# Nanobody variants against the head-to-tail stopper

Head-to-tail stopper (target): MVADYAGEPLYPGDLVNYPSRQGNGVRASDAIVRRTYFVRVEGRKFPMLKVQPTGTDSRSEKPRKTLRAEHVAATHVRLLRSNVTGEQDEGK

Starting nanobody (binder, numbered sequentially): EVQLVESGGGLVQPGRSLTLSCAASGFTFSETLMGWYRQAPGKQRELVAAIAMHLIIYADSVKGRFTISRDNAKNSIYLQMNSLRPEDTALYYCAATELEHNPAYWGQGTQVTVSS

The two are predicted to dock like this:
């Protein structure tokens, strides 16, 4: 399974926060996980995500327009909110 | 349709350089993880380098010698291969990961041979 920086499992639909570079700094950006996958490098698997930025960043109160999807290392992101919880069980 | 066309392979002496090119079409290039893979005789295909908008990955065996780059305006990726060694001899493939449609698409490959 693909997991975030702290070992929390990640699934499509999850909301995550990832560091993005801009100029000489790094800022936190929110995104929805679209895909999880691995890239194999000399026998090692690198956990990866395809994410869709939501347009919200940590320095702005107003969301920006949706930006293009990005590929990021799963070990560099933090799960903010799972798409599925026991409190929202679809079967009820 | 997805098309990936590699070029730039050839026969070179150890220590020399080559640049591989891959022209892509048929998908949203700027939203795709692109990569170079290679397959030597008798071995499995392995990743050499991958590039996305803000992420670059290299195999340890090529770090410091190979550089992957991307030109979104030309829908192309490149592999600058310096200080080539005989163990770099392989068929080099361009690849695209398109998560919404299929796991990966491959080009036909371009041969790189490093020999005295």

All structures were modelled, and every binding effect is a prediction rather than a measurement.

## H101S

Swapping in H101S left predicted binding about level with the starting design, which remained the baseline. Neither histidine nor serine at this CDR3 position made a persistent contact with the target.

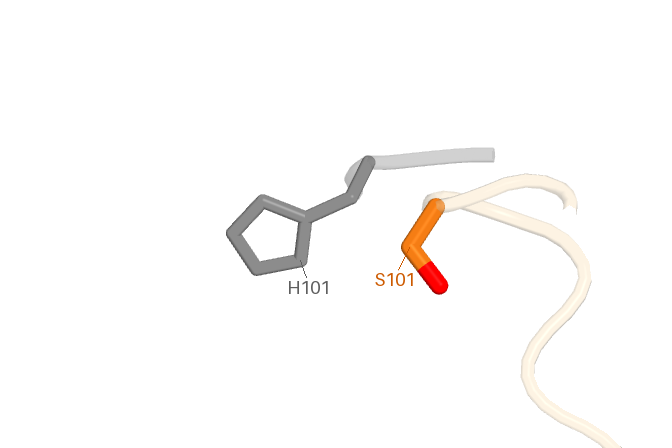
H101S, with the old side chain gray and the new one orange; target residues, blue in other close-ups, are too distant to appear. Throughout, dashed lines are the polar contacts of just the one model drawn; the discussion ignores those that don't recur across predictions.

## I57M

Following I57M, the complex showed impaired predicted binding. I57 in the binder's CDR2 had only grazed target V41 and M48. The variant could not be placed reliably, and these light contacts did not explain the loss.

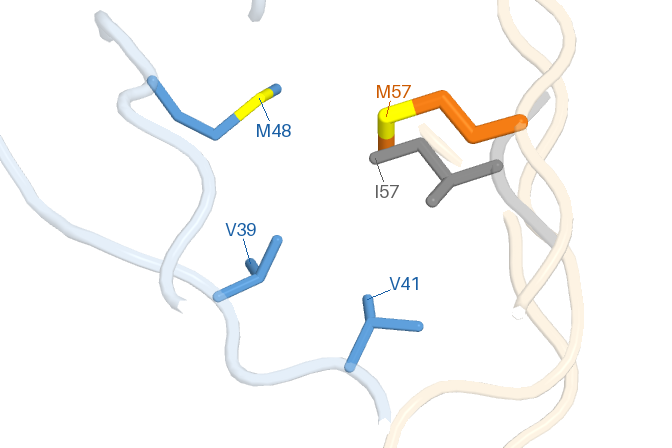
I57M beside target V39, V41 and M48.

## L55F

The L55F variant showed essentially unchanged predicted binding and was not retained. The CDR2 leucine had rested against target M48, while phenylalanine also reached target F46 and A73. This nonpolar patch apparently accepted a ring without rewarding it.

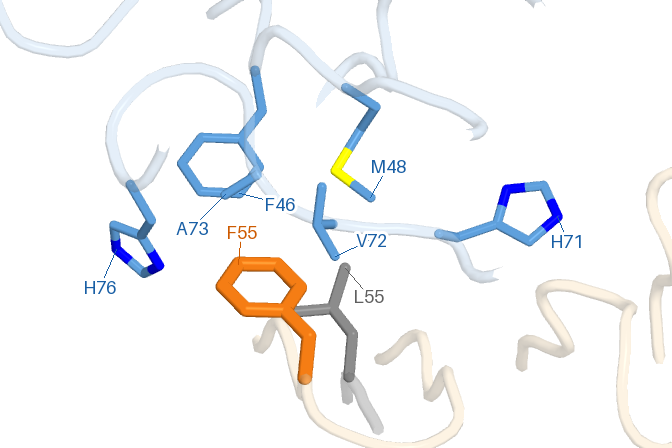
L55F among target residues including F46, M48 and A73.

## L33Y+L99Y

The effect of L33Y+L99Y was a large drop in predicted affinity. Binder L33 (CDR1) had lain against target Y37 and H71, with a backbone hydrogen bond to the latter, and the backbone of binder L99 (CDR3) had bonded to target R35. The variant's placement was uncertain. Tyrosine's bulk may have crowded this surface, but neither mutation was isolated.

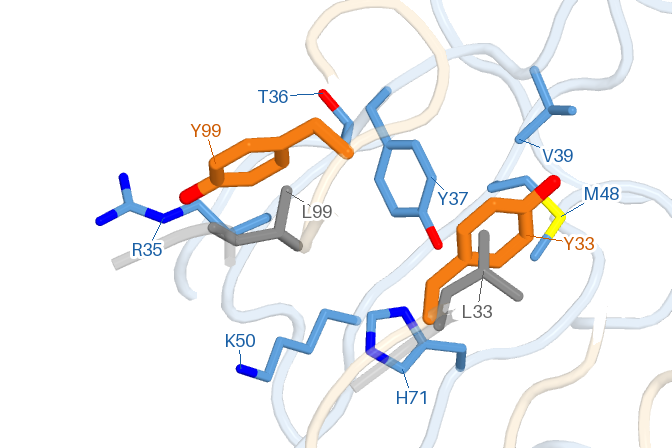
L33Y+L99Y overlaid on the baseline pose, near target R35, Y37 and H71.

## E31Y

The E31Y variant's predicted affinity decreased sharply. Binder E31 (CDR1) had leaned on target loop residues R68 and A69 and hydrogen-bonded through its backbone to target H71. No dependable arrangement emerged for tyrosine, which may suit the arginine's surroundings less well than a flexible acid.

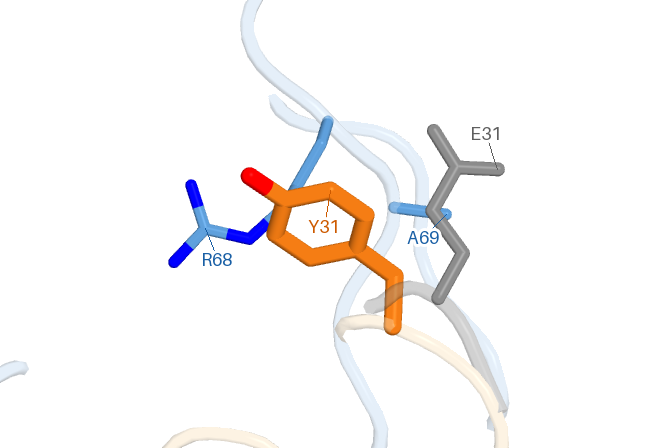
E31Y overlaid on the baseline pose, beside target R68 and A69.

## A59V

With A59V swapped in, the nanobody was predicted to bind far more weakly. The CDR2 alanine had sat against target E42, a loop residue also hydrogen-bonded by binder D60 and S61. Valine's contacts were unresolved, but its branching may have disturbed this close approach.

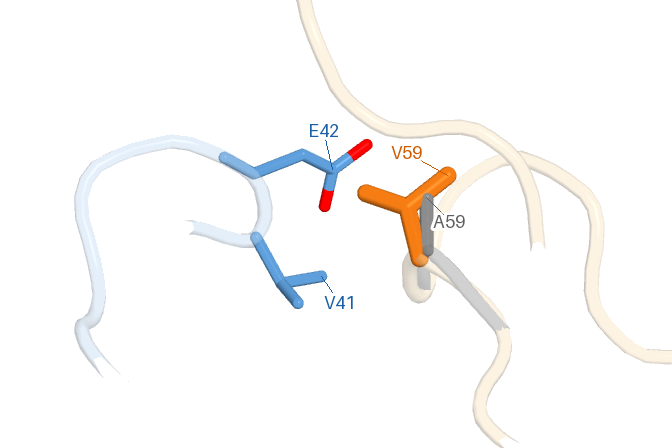
A59V overlaid on the baseline pose, beside target V41 and E42.

## L99E

Following L99E, computed binding was impaired, and the binder's position became uncertain. Binder L99 had engaged target R35 through its backbone, and offering that arginine an acidic side chain from this position apparently did not compensate for whatever was disrupted.

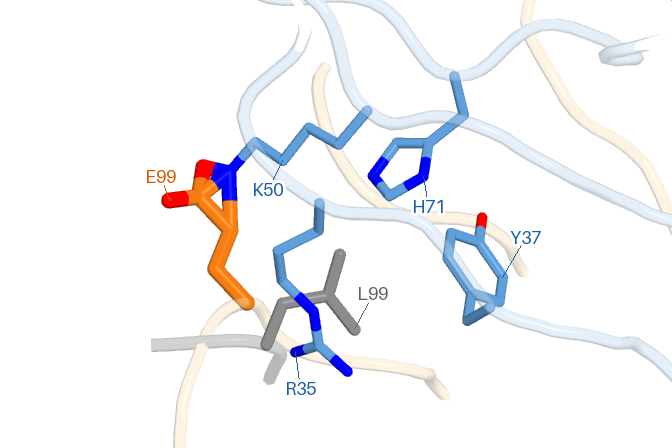
L99E near target R35, Y37, K50 and H71.

## I57F+L99M

The I57F+L99M variant showed greatly reduced predicted binding. In the baseline, binder I57 brushed target V41 and M48, and binder L99 made its backbone bond to target R35. Neither replacement could be positioned reliably, and their separate contributions remained unknown.

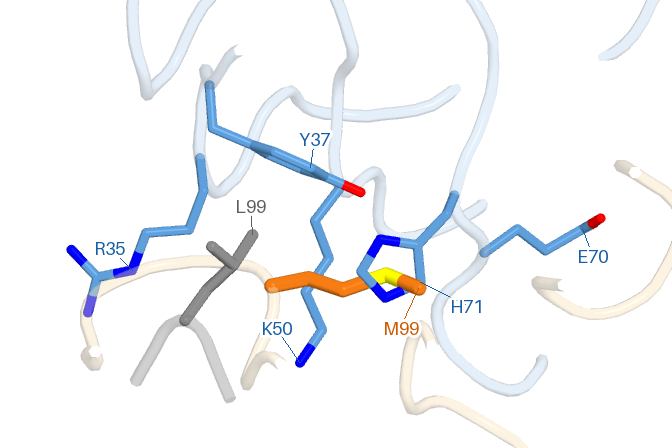
L99M from the double variant, overlaid on the baseline pose near target R35, Y37, K50 and H71.

## S30K+L33Y

Together, S30K+L33Y lowered predicted affinity severely. In the binder's CDR1, S30 had skimmed target R68, while L33 had contacted target Y37 and H71. The new contacts were undetermined. Charge repulsion between lysine and arginine or crowding by tyrosine could each have contributed.

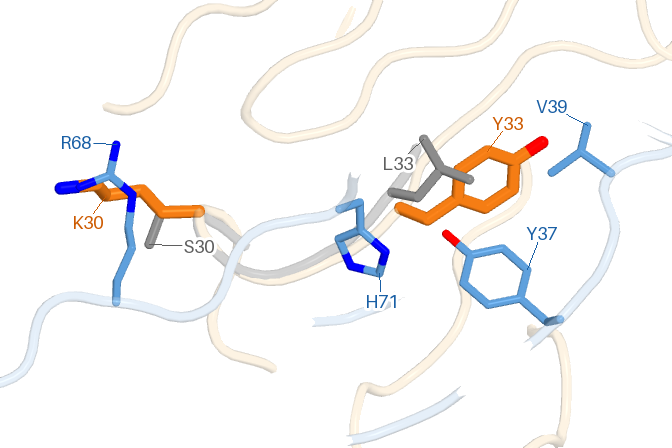
S30K+L33Y overlaid on the baseline pose, with target Y37, V39, R68 and H71.

## E31D+M53G

The E31D+M53G variant's predicted affinity decreased. Binder E31 had contacted target R68, A69 and H71, whereas binder M53 (CDR2) met target R68 only marginally. Shortening both side chains may have loosened the fit against this loop, although the modelled complex was too uncertain to show it.

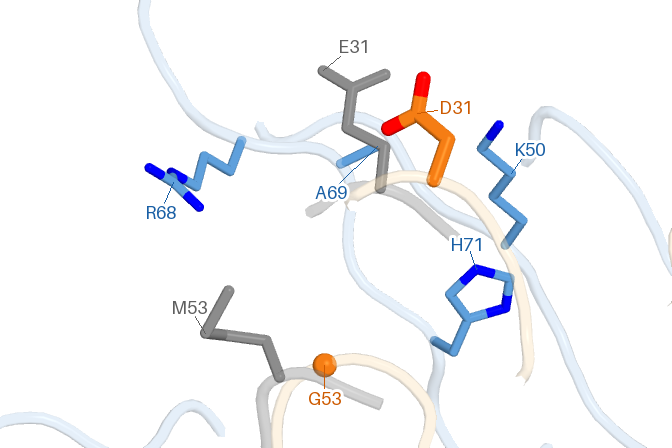
E31D+M53G near target K50, R68, A69 and H71.

## A52Q

Swapping in A52Q produced a far weaker predicted binder, with no trustworthy placement. The methyl group of this CDR2 alanine had rested on target H71, probably leaving little room for a longer, polar glutamine.

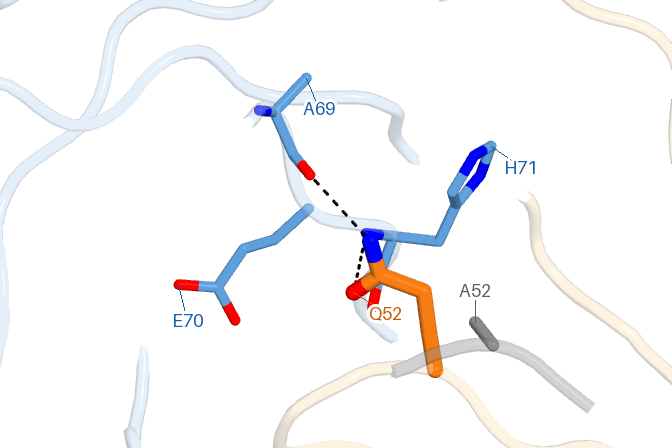
A52Q beside target A69, E70 and H71.

## L99G

Following L99G, the complex showed greatly improved predicted binding, and this design became the baseline. Glycine lost the backbone bond to target R35 and only grazed target R35, Y37 and H71. The gains lay elsewhere: binder L33 reached target M48, while binder H54 met target S20 and hydrogen-bonded to the backbone of target R21.

Removing the side chain may have let the neighboring loops settle closer. That would fit the poorer predictions with glutamate, tyrosine and methionine here, although the last two came with other mutations.

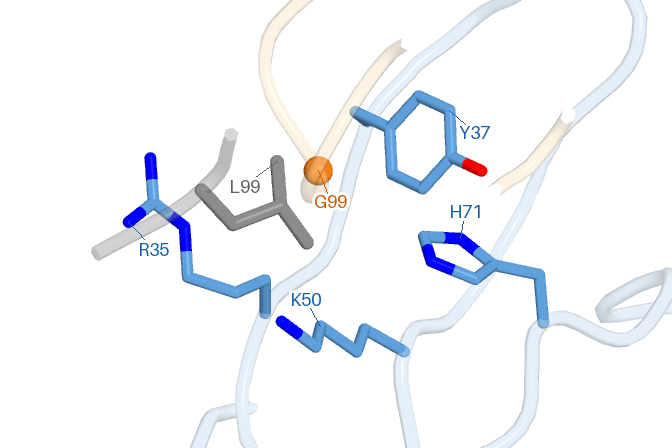
L99G near target R35, Y37, K50 and H71.

## H54F

The H54F variant showed much weaker predicted binding than the new baseline. The CDR2 histidine had lain against target S20 and R21, hydrogen-bonding to the latter's backbone and to target E70. Phenylalanine could not be placed with confidence; its ring cannot form those bonds, which probably contributed to the loss.

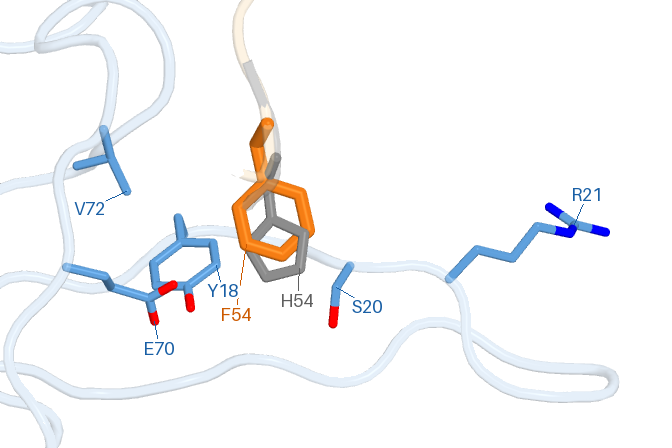
H54F among target residues including S20, R21 and E70.

## A52G

The effect of A52G was a steep fall in predicted affinity, leaving the complex poorly defined. Glycine lacked the methyl group that had met target H71. Taken with A52Q, this suggested a space closely matched to alanine.

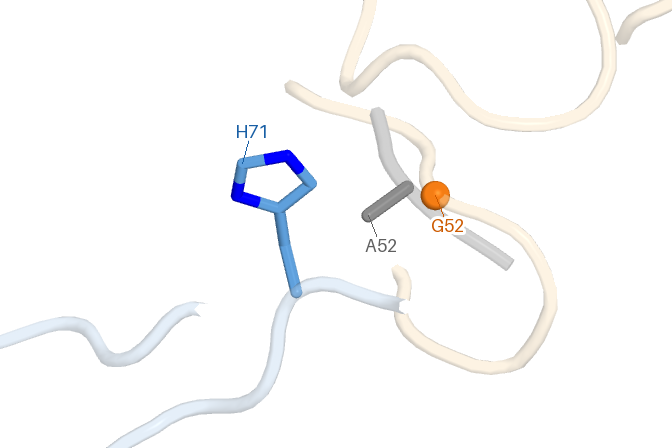
A52G beside target H71.

## S30V+T32Y

The S30V+T32Y variant's predicted affinity increased, and both CDR1 mutations joined the baseline. Binder position 30 exchanged a hydrogen bond to target R68 for packing against it, plausibly because arginine's long side chain also offers nonpolar surface. Binder position 32 touched target H71 only lightly before and after. Neither mutation could be credited alone.

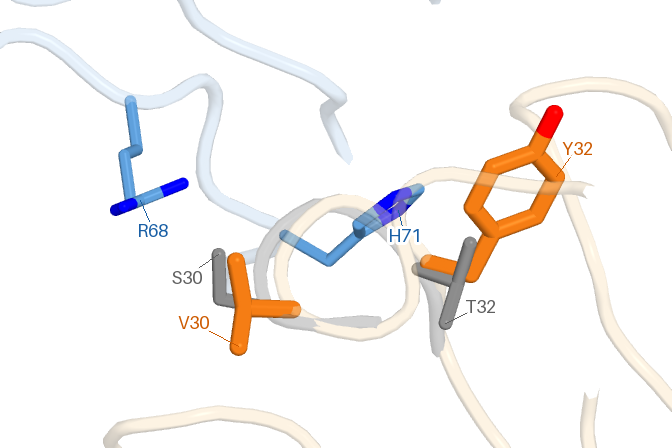
S30V+T32Y beside target R68 and H71.

## E100M

With E100M swapped in, predicted binding roughly matched the baseline, which was kept. The CDR3 glutamate had formed a salt bridge with target R35, whereas methionine lay against that arginine. The new packing may have offset the lost charge pairing.

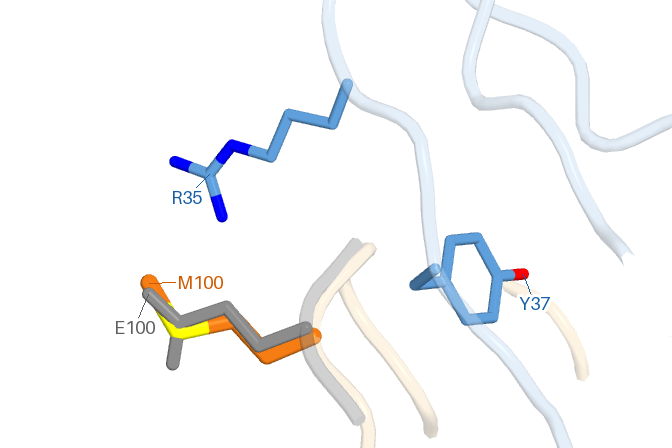
E100M beside target R35 and Y37.

## L33N

Following L33N, predicted binding was severely impaired. In this baseline, the CDR1 leucine rested on target H71. Asparagine kept that contact, added a backbone hydrogen bond to it and hydrogen-bonded to target Y37, while binder framework residue L47 reached target V41. These gains did not explain the outcome; burying a polar amide may have cost more than its bonds returned.

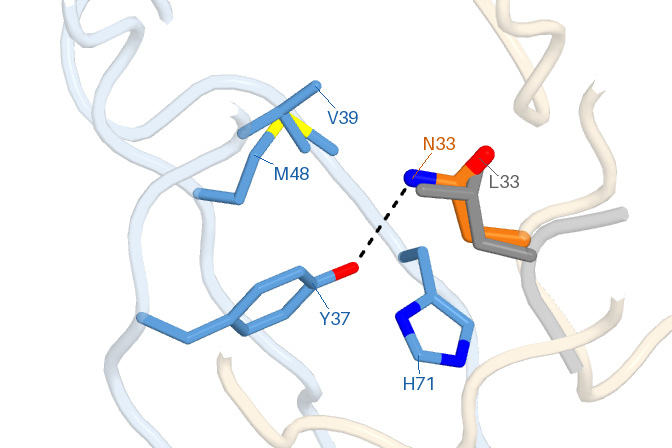
L33N near target Y37, V39, M48 and H71.

## H101S in the S30V+T32Y+L99G background

Here the H101S variant showed improved predicted binding and became the baseline. Unlike in the starting design, binder H101 now contacted target Y37 and hydrogen-bonded to the backbone of target F38. Serine kept the bond but gave up the ring contact, perhaps reaching the backbone with less crowding. The mutation's value thus appeared to depend on whether this part of CDR3 engaged the target.

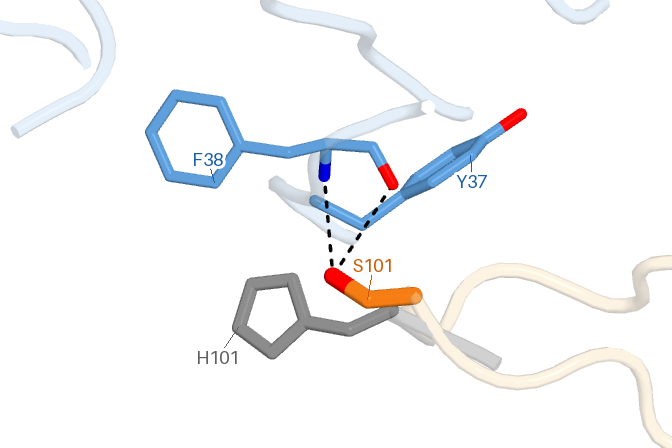
H101S beside target Y37 and F38.

## S30V+T32Y+L99G+H101S

The best design overall carried S30V+T32Y+L99G+H101S. It was predicted to bind far better than the starting nanobody, and its interface was modelled with confidence.

Final sequence: EVQLVESGGGLVQPGRSLTLSCAASGFTFVEYLMGWYRQAPGKQRELVAAIAMHLIIYADSVKGRFTISRDNAKNSIYLQMNSLRPEDTALYYCAATEGESNPAYWGQGTQVTVSS

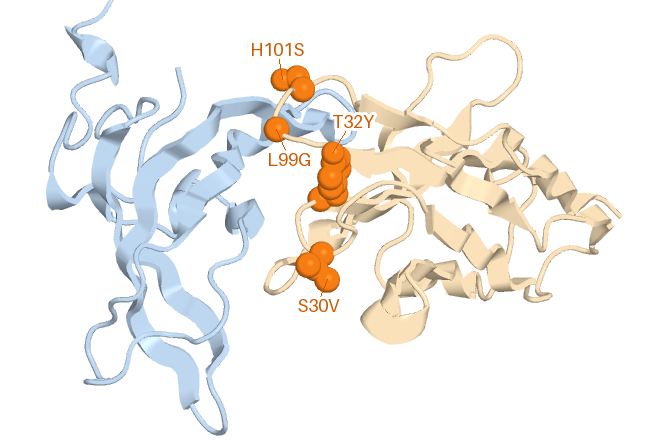
The final complex, with the target pale blue, the binder pale orange and side chains differing from the start as orange spheres.

The predictions favored a close fit around target Y37 and H71, with binder position 33 nonpolar (leucine), position 52 small (alanine) and position 99 free of a side chain (glycine). Binder V30 and E31 lay against target R68, and binder H54 supplied a hydrogen-bonding ring near target S20, R21 and E70. Target E42 was best approached by a small residue at binder position 59, beside the hydrogen bonds from binder D60 and S61. Once CDR3 reached the backbone of target F38, a small polar serine was preferred at binder position 101.

Binder position 55 tolerated leucine or phenylalanine against target M48, and position 100 tolerated glutamate or methionine against target R35. Within the binder, the predictions disfavored enlarging A59, resizing A52 in either direction, placing tyrosine at 31 or methionine at 57, and putting an acid at 99. They also disfavored removing the polar groups at 54 or making 33 polar, even when that added hydrogen bonds.